Interviewer: The starting design is a nanobody against the transcriptional repressor AdcR from Clostridia.

The target sequence: MDVLFAKAEERKNLVNEKILNQIIKRNCALKDISITEFHVISCIGNEKEVNGIKISEKIGMTRSGVSKVVSSLIKKELITSYKDDVNKKKIFYKLTPLGETINEIHNDKHEERDRELINRVNKYTKQEKDIILKFIIGIISIQ

The starting nanobody: EVQLVESGGGLVQAGGSLRLSCVASGIDFDLAVMAWYRQPPGNERDWVATIQLGGTEYADSVKGRFTVSRDNAKNTLYLQMNSLEPEDTATYYCWDYMYEIWGQGTLVTVSS

Predicted structure:
Amino acid sequence: MDVLFAKAEERKNLVNEKILNQIIKRNCALKDISITEFHVISCIGNEKEVNGIKISEKIGMTRSGVSKVVSSLIKKELITSYKDDVNKKKIFYKLTPLGETINEIHNDKHEERDRELINRVNKYTKQEKDIILKFIIGIISIQ
Amino acid sequence: EVQLVESGGGLVQAGGSLRLSCVASGIDFDLAVMAWYRQPPGNERDWVATIQLGGTEYADSVKGRFTVSRDNAKNTLYLQMNSLEPEDTATYYCWDYMYEIWGQGTLVTVSS
Repeated sequence: MDVLFAKAEERKNLVNEKILNQIIKRNCALKDISITEFHVISCIGNEKEVNGIKISEKIGMTRSGVSKVVSSLIKKELITSYKDDVNKKKIFYKLTPLGETINEIHNDKHEERDRELINRVNKYTKQEKDIILKFIIGIISIQ
Repeated sequence: EVQLVESGGGLVQAGGSLRLSCVASGIDFDLAVMAWYRQPPGNERDWVATIQLGGTEYADSVKGRFTVSRDNAKNTLYLQMNSLEPEDTATYYCWDYMYEIWGQGTLVTVSS
């Protein structure tokens, strides 16, 4: 089971690396997608009717910051905009097919990381897991 | 503080032209997505045109007659209105999509 899982993940990672490398060859700017840009891409992909105000609220960015990130993502062809149907007073964003591919590659890396964490955690007893959890919560609470 | 101020309205004869201006302050104007709306007397505000980095878009009723543009050095949005008709009589407003704010409006009256 674990060997088959590891081989399936390895093959998926190799395919994703090939896809990403070909995408970067076409557009070098996609090499430098920031963490903030990924968060915005993920926000747009996971939500309906995402406008700039919703991004600002969900990510904790100023509207000026959202404007810069959204403009960068549009230039990279990772998102597009559309207007609401009623009186066109709102602009919403959606992922392009390229943006969806980038978001999927990013999600696949997170799934692999989560699976590795689960495997490491499963090496511990219940009591040990409880101690580790208390430690992690303590670290996260430090500001 | 974010503020939009329209100007350039007035009385014009049918077939004439006007250029409206909207000066924006407190925003990153180079990246702004903005629109013109108009409110005819006794009616709701209707969308006229939108401008963004990717291009411009117009309501069917104004295509070919109106042109939206901007001057980033002056933080100013323009609406060039040609071949004006009495039906174009309205108060014209600019709108910013990111901040979702209106200007005060500028009245255009087209006489027959």

How does it sit?

Designer: Its CDR3 and several framework residues gather around the target's Asn87 to Lys90 loop and neighbouring Ile91. CDR1 and CDR3 also meet the target helix carrying Arg63 and Lys68, while CDR2 reaches Lys83 on a strand. Numbering runs sequentially along each chain, without an antibody scheme. These structures and all effects on binding are computed, so they are plausible estimates rather than measurements.

Interviewer: Does L53I/E57D make the nanobody stickier?

Designer: Yes, it is predicted to be stickier, and becomes the parent for further mutations. In CDR2, Leu53 only grazes target Ser71 and Lys75, whereas isoleucine rests against Ser71. The shorter Asp57 keeps the salt bridge to target Lys83. Closer packing may help, but neither mutation can take the credit alone.

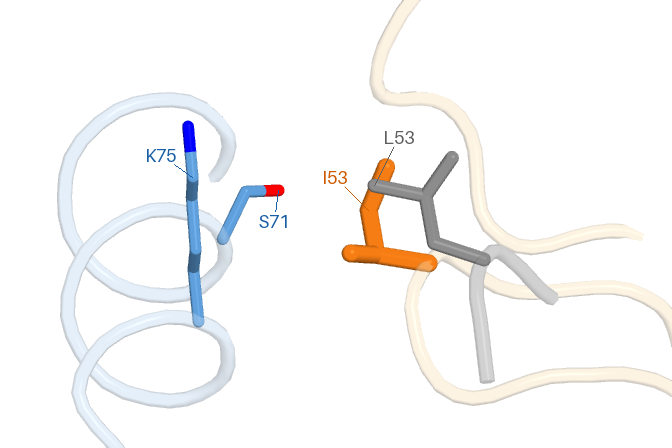
L53I, with the old side chain in gray, the new one in orange, and target Ser71 and Lys75 in blue. These views use one predicted model apiece and draw its polar contacts as dashes; a bond that most other predictions lack is treated as absent in the text.

Interviewer: Does Q52R favour or disfavour binding?

Designer: It strongly disfavours predicted binding, so the parent stays. Gln52 in CDR2 hydrogen-bonds to Ser81 on a target strand, and with arginine the nanobody has no reliable placement. A longer, positive side chain may be hard to accommodate on this lysine-rich surface.

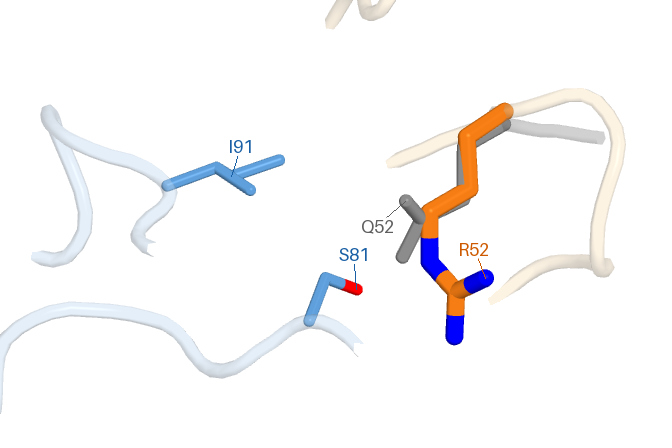
Q52R laid onto the parent's pose, beside target Ser81 and Ile91.

Interviewer: Does the Y99T variant show enhanced affinity over the parent?

Designer: No, predicted affinity is greatly diminished. Tyr99 in CDR3 lies against target Arg63, and the variant yields no convincing complex. An aromatic ring offers arginine a broad face, which little threonine probably cannot replace.

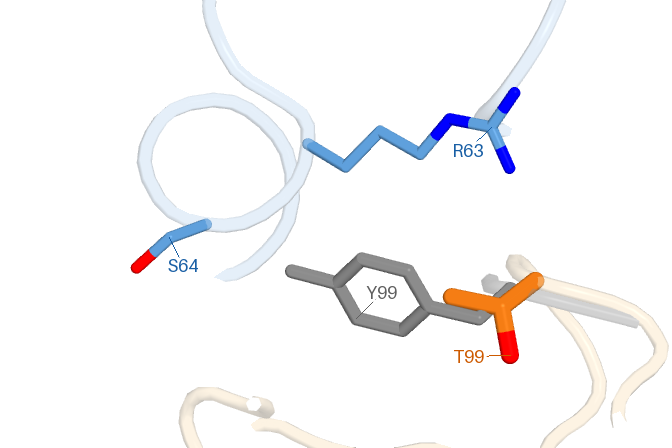
Y99T superimposed on the parent's pose, near target Arg63 and Ser64.

Interviewer: Suppose Y97F were present. Would the nanobody become a poorer binder?

Designer: Yes, a far poorer one in the prediction. Tyr97 in CDR3 packs against target Lys89, Lys90 and Ile91 and hydrogen-bonds to the backbone of Lys88. Phenylalanine lacks only the hydroxyl, yet the binding arrangement becomes uncertain, suggesting that this bond matters.

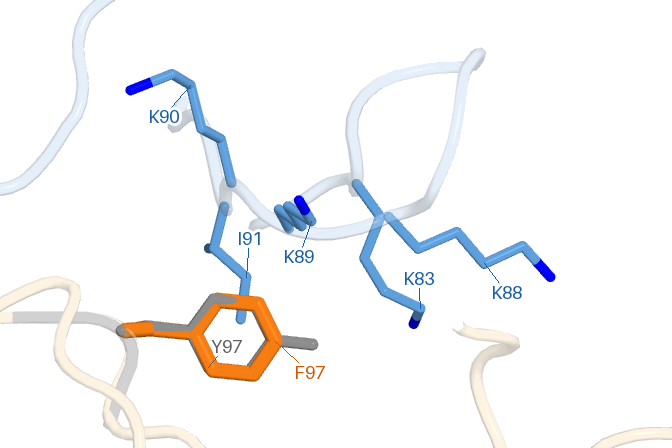
Y97F among target Lys83 and Lys88 through Ile91.

Interviewer: Does D28E/T50L make it a better binder?

Designer: No, it is modelled as a worse one. In CDR1, Glu28 gains a hydrogen bond to target Ser64, which aspartate only brushes. In CDR2, Leu50 meets target Lys83 more fully than threonine does. Other contacts come and go, with binder Met98 losing a backbone hydrogen bond to target Arg63. They don't clearly explain the decline or single out either mutation.

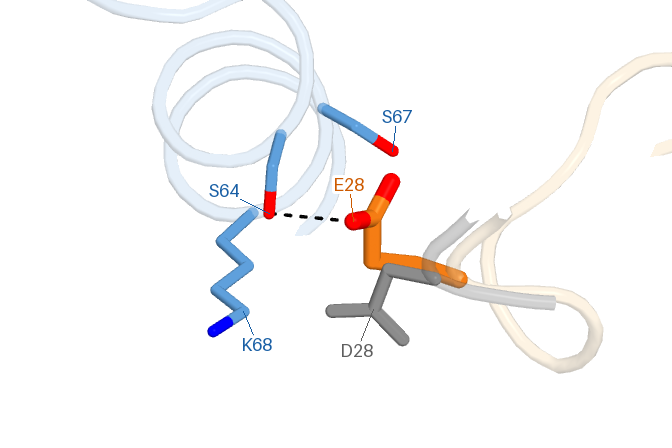
D28E with target Ser64, Ser67 and Lys68.

Interviewer: Would the E100D variant be a stronger or a weaker candidate?

Designer: Much weaker, the prediction suggests. Glu100 in CDR3 touches the target's Ile53 and forms a salt bridge with its Lys90. Aspartate keeps the charge but is one carbon shorter, and no dependable pose emerges. Reach appears to matter here.

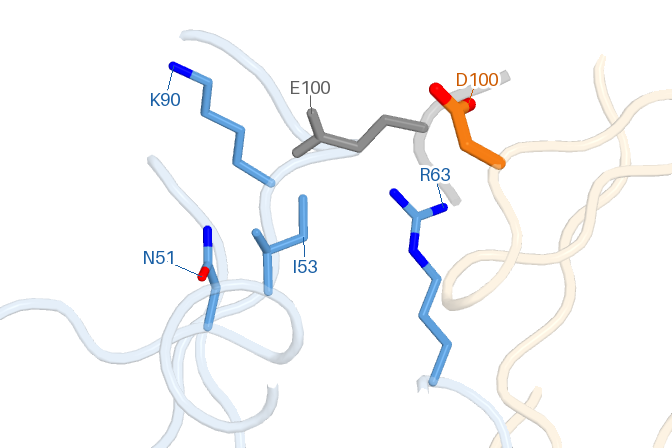
E100D with target Asn51, Ile53, Arg63 and Lys90.

Interviewer: Does L31V make the nanobody stickier?

Designer: Yes, it is computed to be stickier, and this variant becomes the parent. Leu31 in CDR1 contacts Ser67 and Lys68 on the target helix, and valine keeps both while adding Ser71. Binder Asp28 also gains a hydrogen bond to target Ser64 and a salt bridge to Lys68. The smaller side chain may let CDR1 settle more snugly.

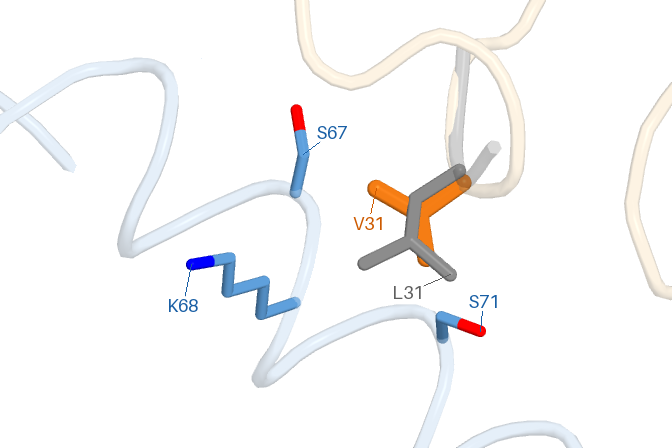
L31V beside target Ser67, Lys68 and Ser71.

Interviewer: Is binding favoured or disfavoured by G54L?

Designer: Disfavoured, as modelled, so glycine stays. Leucine at this CDR2 position presses against target Ile74, which glycine hardly reaches, and binder Ile53 gains packing with target Ser71. Those additions don't explain the loss, though the loop may need glycine's backbone freedom.

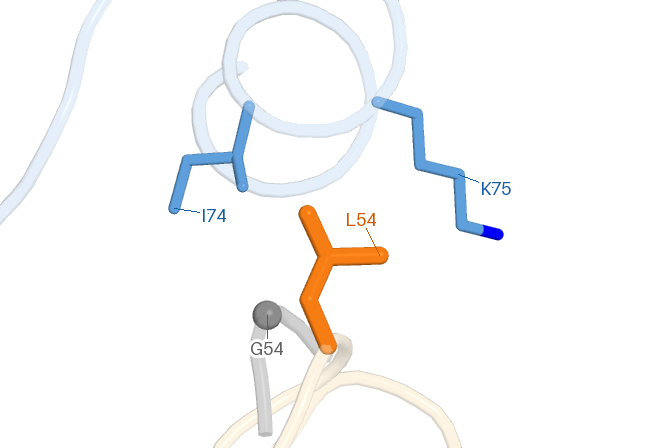
G54L near target Ile74 and Lys75.

Interviewer: Does D28N/Y99L enhance affinity over the parent?

Designer: No, expected affinity falls sharply, and the nanobody cannot be placed with confidence. The parent's Asp28 bonds to target Ser64 and pairs with Lys68, while its Tyr99 rests on target Arg63. The variant removes both the charge and the ring, so their effects cannot be separated.

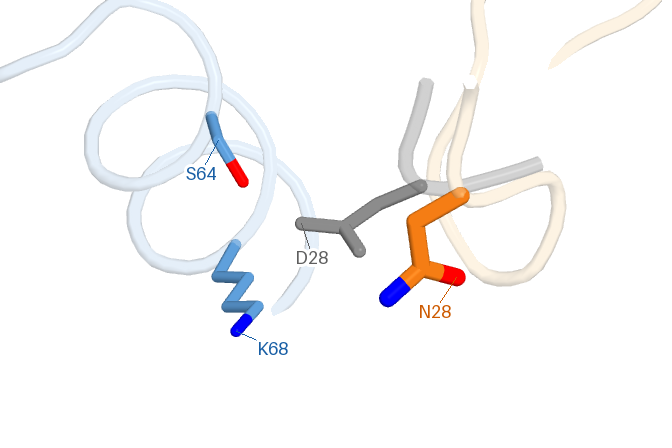
D28N, with the variant laid onto the parent's pose, near target Ser64 and Lys68.

Interviewer: With V33D, would the nanobody become a poorer binder?

Designer: No, it is predicted to be a better one, and the mutation is carried forward. Asp33 in CDR1 packs against target Ile91, as valine does. Framework Arg45 and Trp47 gain backbone hydrogen bonds to target Asn87, and binder Gln52 now touches target Ile91, although binder Asp28 loses its bond to target Ser64. An acid may suit the many target lysines, but Asp33 makes no salt bridge, so its own contacts leave the gain unexplained.

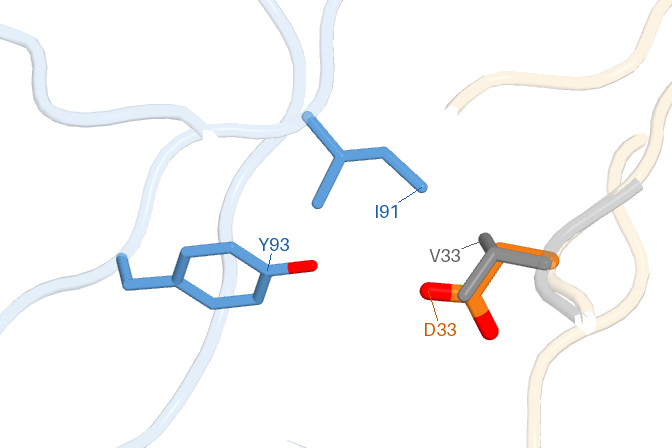
V33D beside target Ile91 and Tyr93.

Interviewer: Does Y97I make it a better binder?

Designer: No, a worse one by prediction. Isoleucine still meets target Lys90 and Ile91 but gives up tyrosine's packing with Lys89 and its bond to the Lys88 backbone. Binder Arg45 and Trp47 also lose their bonds to target Asn87. Hydrophobic contact seems to do only part of tyrosine's job.

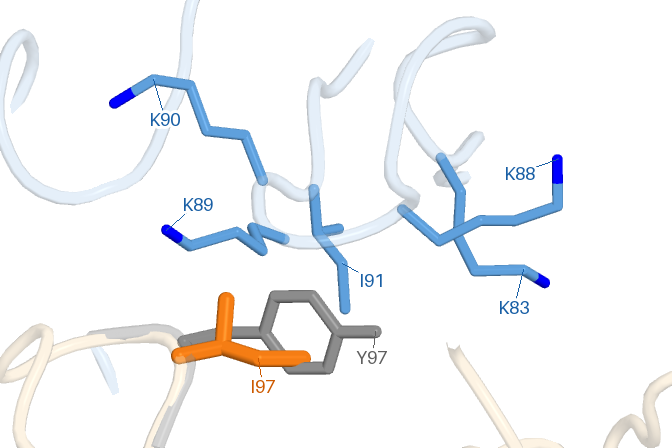
Y97I with target Lys83 and Lys88 through Ile91.

Interviewer: Would D28N alone give a stronger or a weaker candidate?

Designer: Weaker, according to the model. Neutral Asn28 trades the salt bridge with target Lys68 for a hydrogen bond to Ser71. Binder Asp30 picks up a salt bridge with target Lys75, but framework Tyr37 and Arg45 let go of target Asn87. The charge at binder position 28 may help keep CDR1 aligned on the helix.

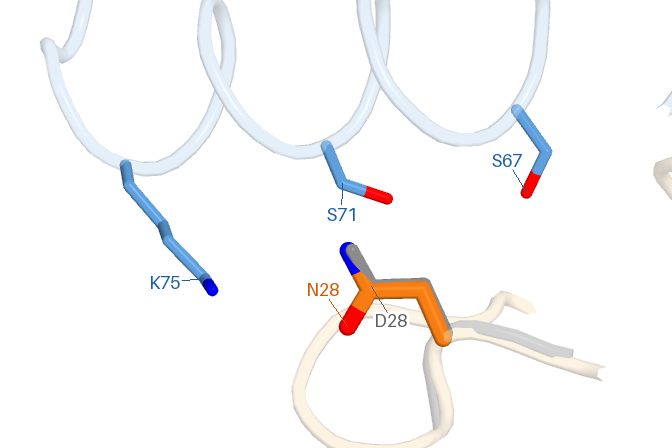
D28N, with the parent laid onto the new pose, near target Ser67, Ser71 and Lys75.

Interviewer: Does Y97F make the current parent stickier?

Designer: No, it is predicted to be far less sticky. This time there is a pose to inspect, and the ring still lies against target Lys89, Lys90 and Ile91. Its bond to the Lys88 backbone is gone, as is binder Tyr37's bond to target Lys89, and CDR1 contacts rearrange. That again points to the hydroxyl, though it doesn't settle why phenylalanine fares worse than isoleucine.

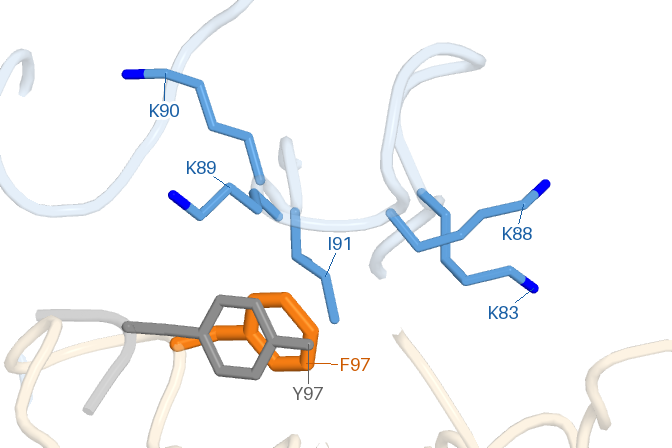
Y97F beside target Lys83 and Lys88 through Ile91.

Interviewer: Does W95V favour or disfavour binding?

Designer: It heavily disfavours modelled binding. Trp95 in CDR3 both lies along target Lys89 and hydrogen-bonds to its backbone. Valine has neither the broad ring nor a side-chain donor, which may be why no credible pose appears.

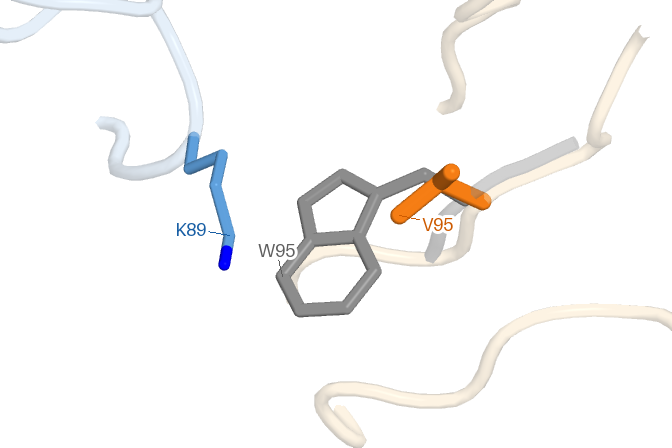
W95V overlaid on the parent's pose at target Lys89.

Interviewer: Does E100D show enhanced affinity on this parent?

Designer: No, computed affinity is again much diminished. Binder Glu100 still contacts target Ile53 and pairs with Lys90, and shortening it leaves the complex uncertain. L31V and V33D evidently don't make up for that.

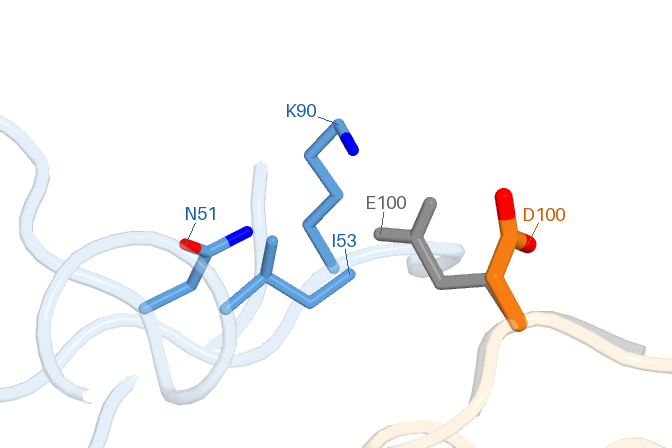
E100D laid onto the parent's pose, near target Asn51, Ile53 and Lys90.

Interviewer: Suppose this parent carried Q52R. Would it be a poorer binder?

Designer: Yes, a much poorer one is predicted. Arginine keeps glutamine's contact with target Ile91 but loses the hydrogen bond to Ser81. The nanobody shifts, and its Tyr37, Arg45 and Trp47 all lose bonds to target Asn87. A poor fit in CDR2 apparently unsettles the framework contacts too.

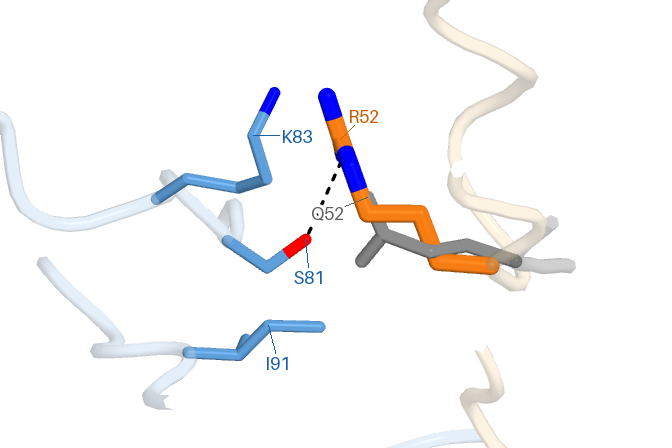
Q52R with target Ser81, Lys83 and Ile91.

Interviewer: Does I53S make it a better binder?

Designer: No, it is expected to be worse. The binder's Ile53 only skims target Ser71 and Lys75, while serine hydrogen-bonds to Thr80. Binder Asp28 and Asp30 now pair with target Lys75, but Asp28 leaves target Lys68 and binder Val31 leaves target Ser67. As with D28N, new polar contacts seem not to repay the rearrangement of CDR1.

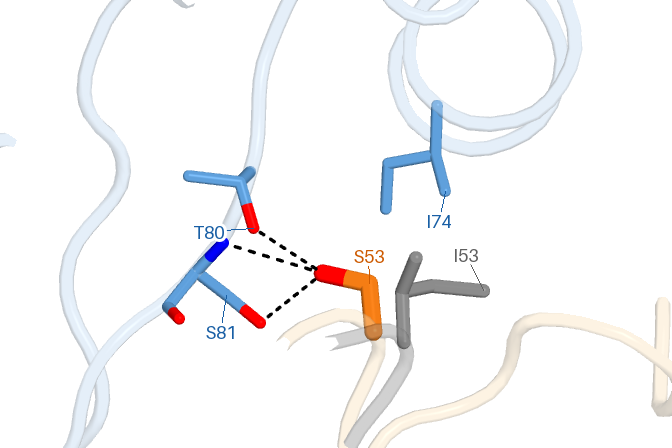
I53S, with the parent laid onto the new pose, near target Ile74, Thr80 and Ser81.

Interviewer: Would the M98R variant be a stronger or a weaker candidate?

Designer: Far weaker, going by the prediction. Met98 in CDR3 nestles among target Gly52, Arg63, Val66 and Ser67, with a backbone hydrogen bond to Arg63. The variant has no trustworthy placement. Arginine probably crowds this niche and brings a positive charge next to the target's own.

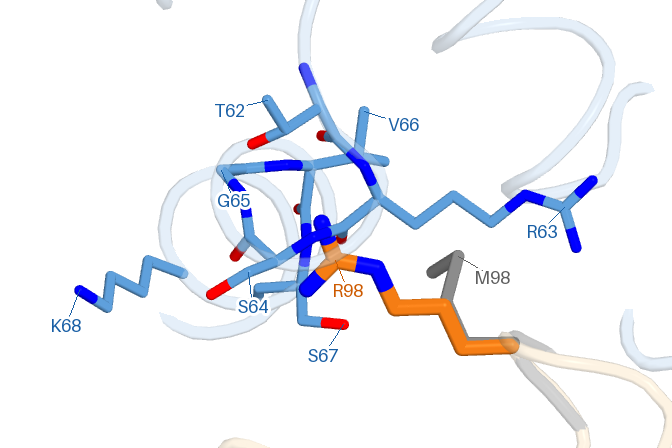
M98R superimposed on the parent's pose, along target Thr62 through Lys68.

Interviewer: Which design comes out best overall?

Designer: The one carrying L31V/V33D/L53I/E57D. Its predicted binding is far better than the starting design's, with moderate confidence in the interface.

Its sequence: EVQLVESGGGLVQAGGSLRLSCVASGIDFDVADMAWYRQPPGNERDWVATIQIGGTDYADSVKGRFTVSRDNAKNTLYLQMNSLEPEDTATYYCWDYMYEIWGQGTLVTVSS

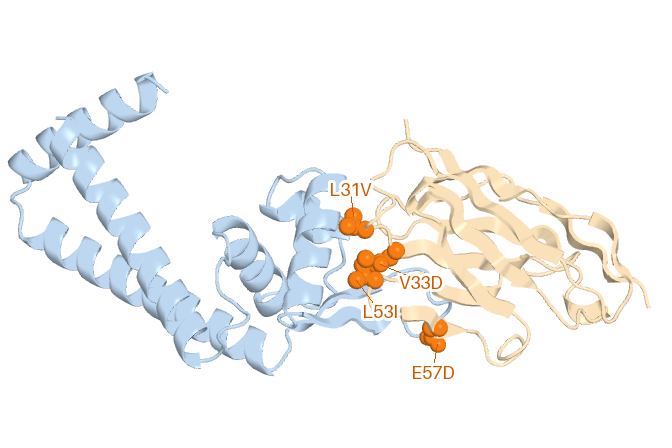
The whole final complex, with the target in pale blue, the binder in pale orange and the side chains that differ from the start as orange spheres.

Interviewer: What does this target want from a binder?

Designer: The predictions favour a CDR3 with Trp95 and Tyr97, aromatic residues that pack against the target's lysine-rich loop and hydrogen-bond to its backbone. They also favour flexible, uncharged Met98, the ring of Tyr99 against target Arg63, and the full length of Glu100 reaching target Lys90. Framework Tyr37, Arg45, Trp47 and Trp102 contact the same loop, though no variant tests them.

In CDR1, the preference is for Asp28 paired with target Lys68, compact Val31 against the helix, and aspartate over valine at 33. In CDR2, it is for neutral Gln52 bonding to target Ser81 and for glycine at 54. Isoleucine beats serine at binder position 53, while Asp57, facing target Lys83, is supported only together with L53I.

The predictions argue against arginine at binder positions 52 and 98, trimming the CDR3 aromatics, and shortening Glu100. Even a conservative swap can be costly when it removes a hydroxyl or a single carbon of reach.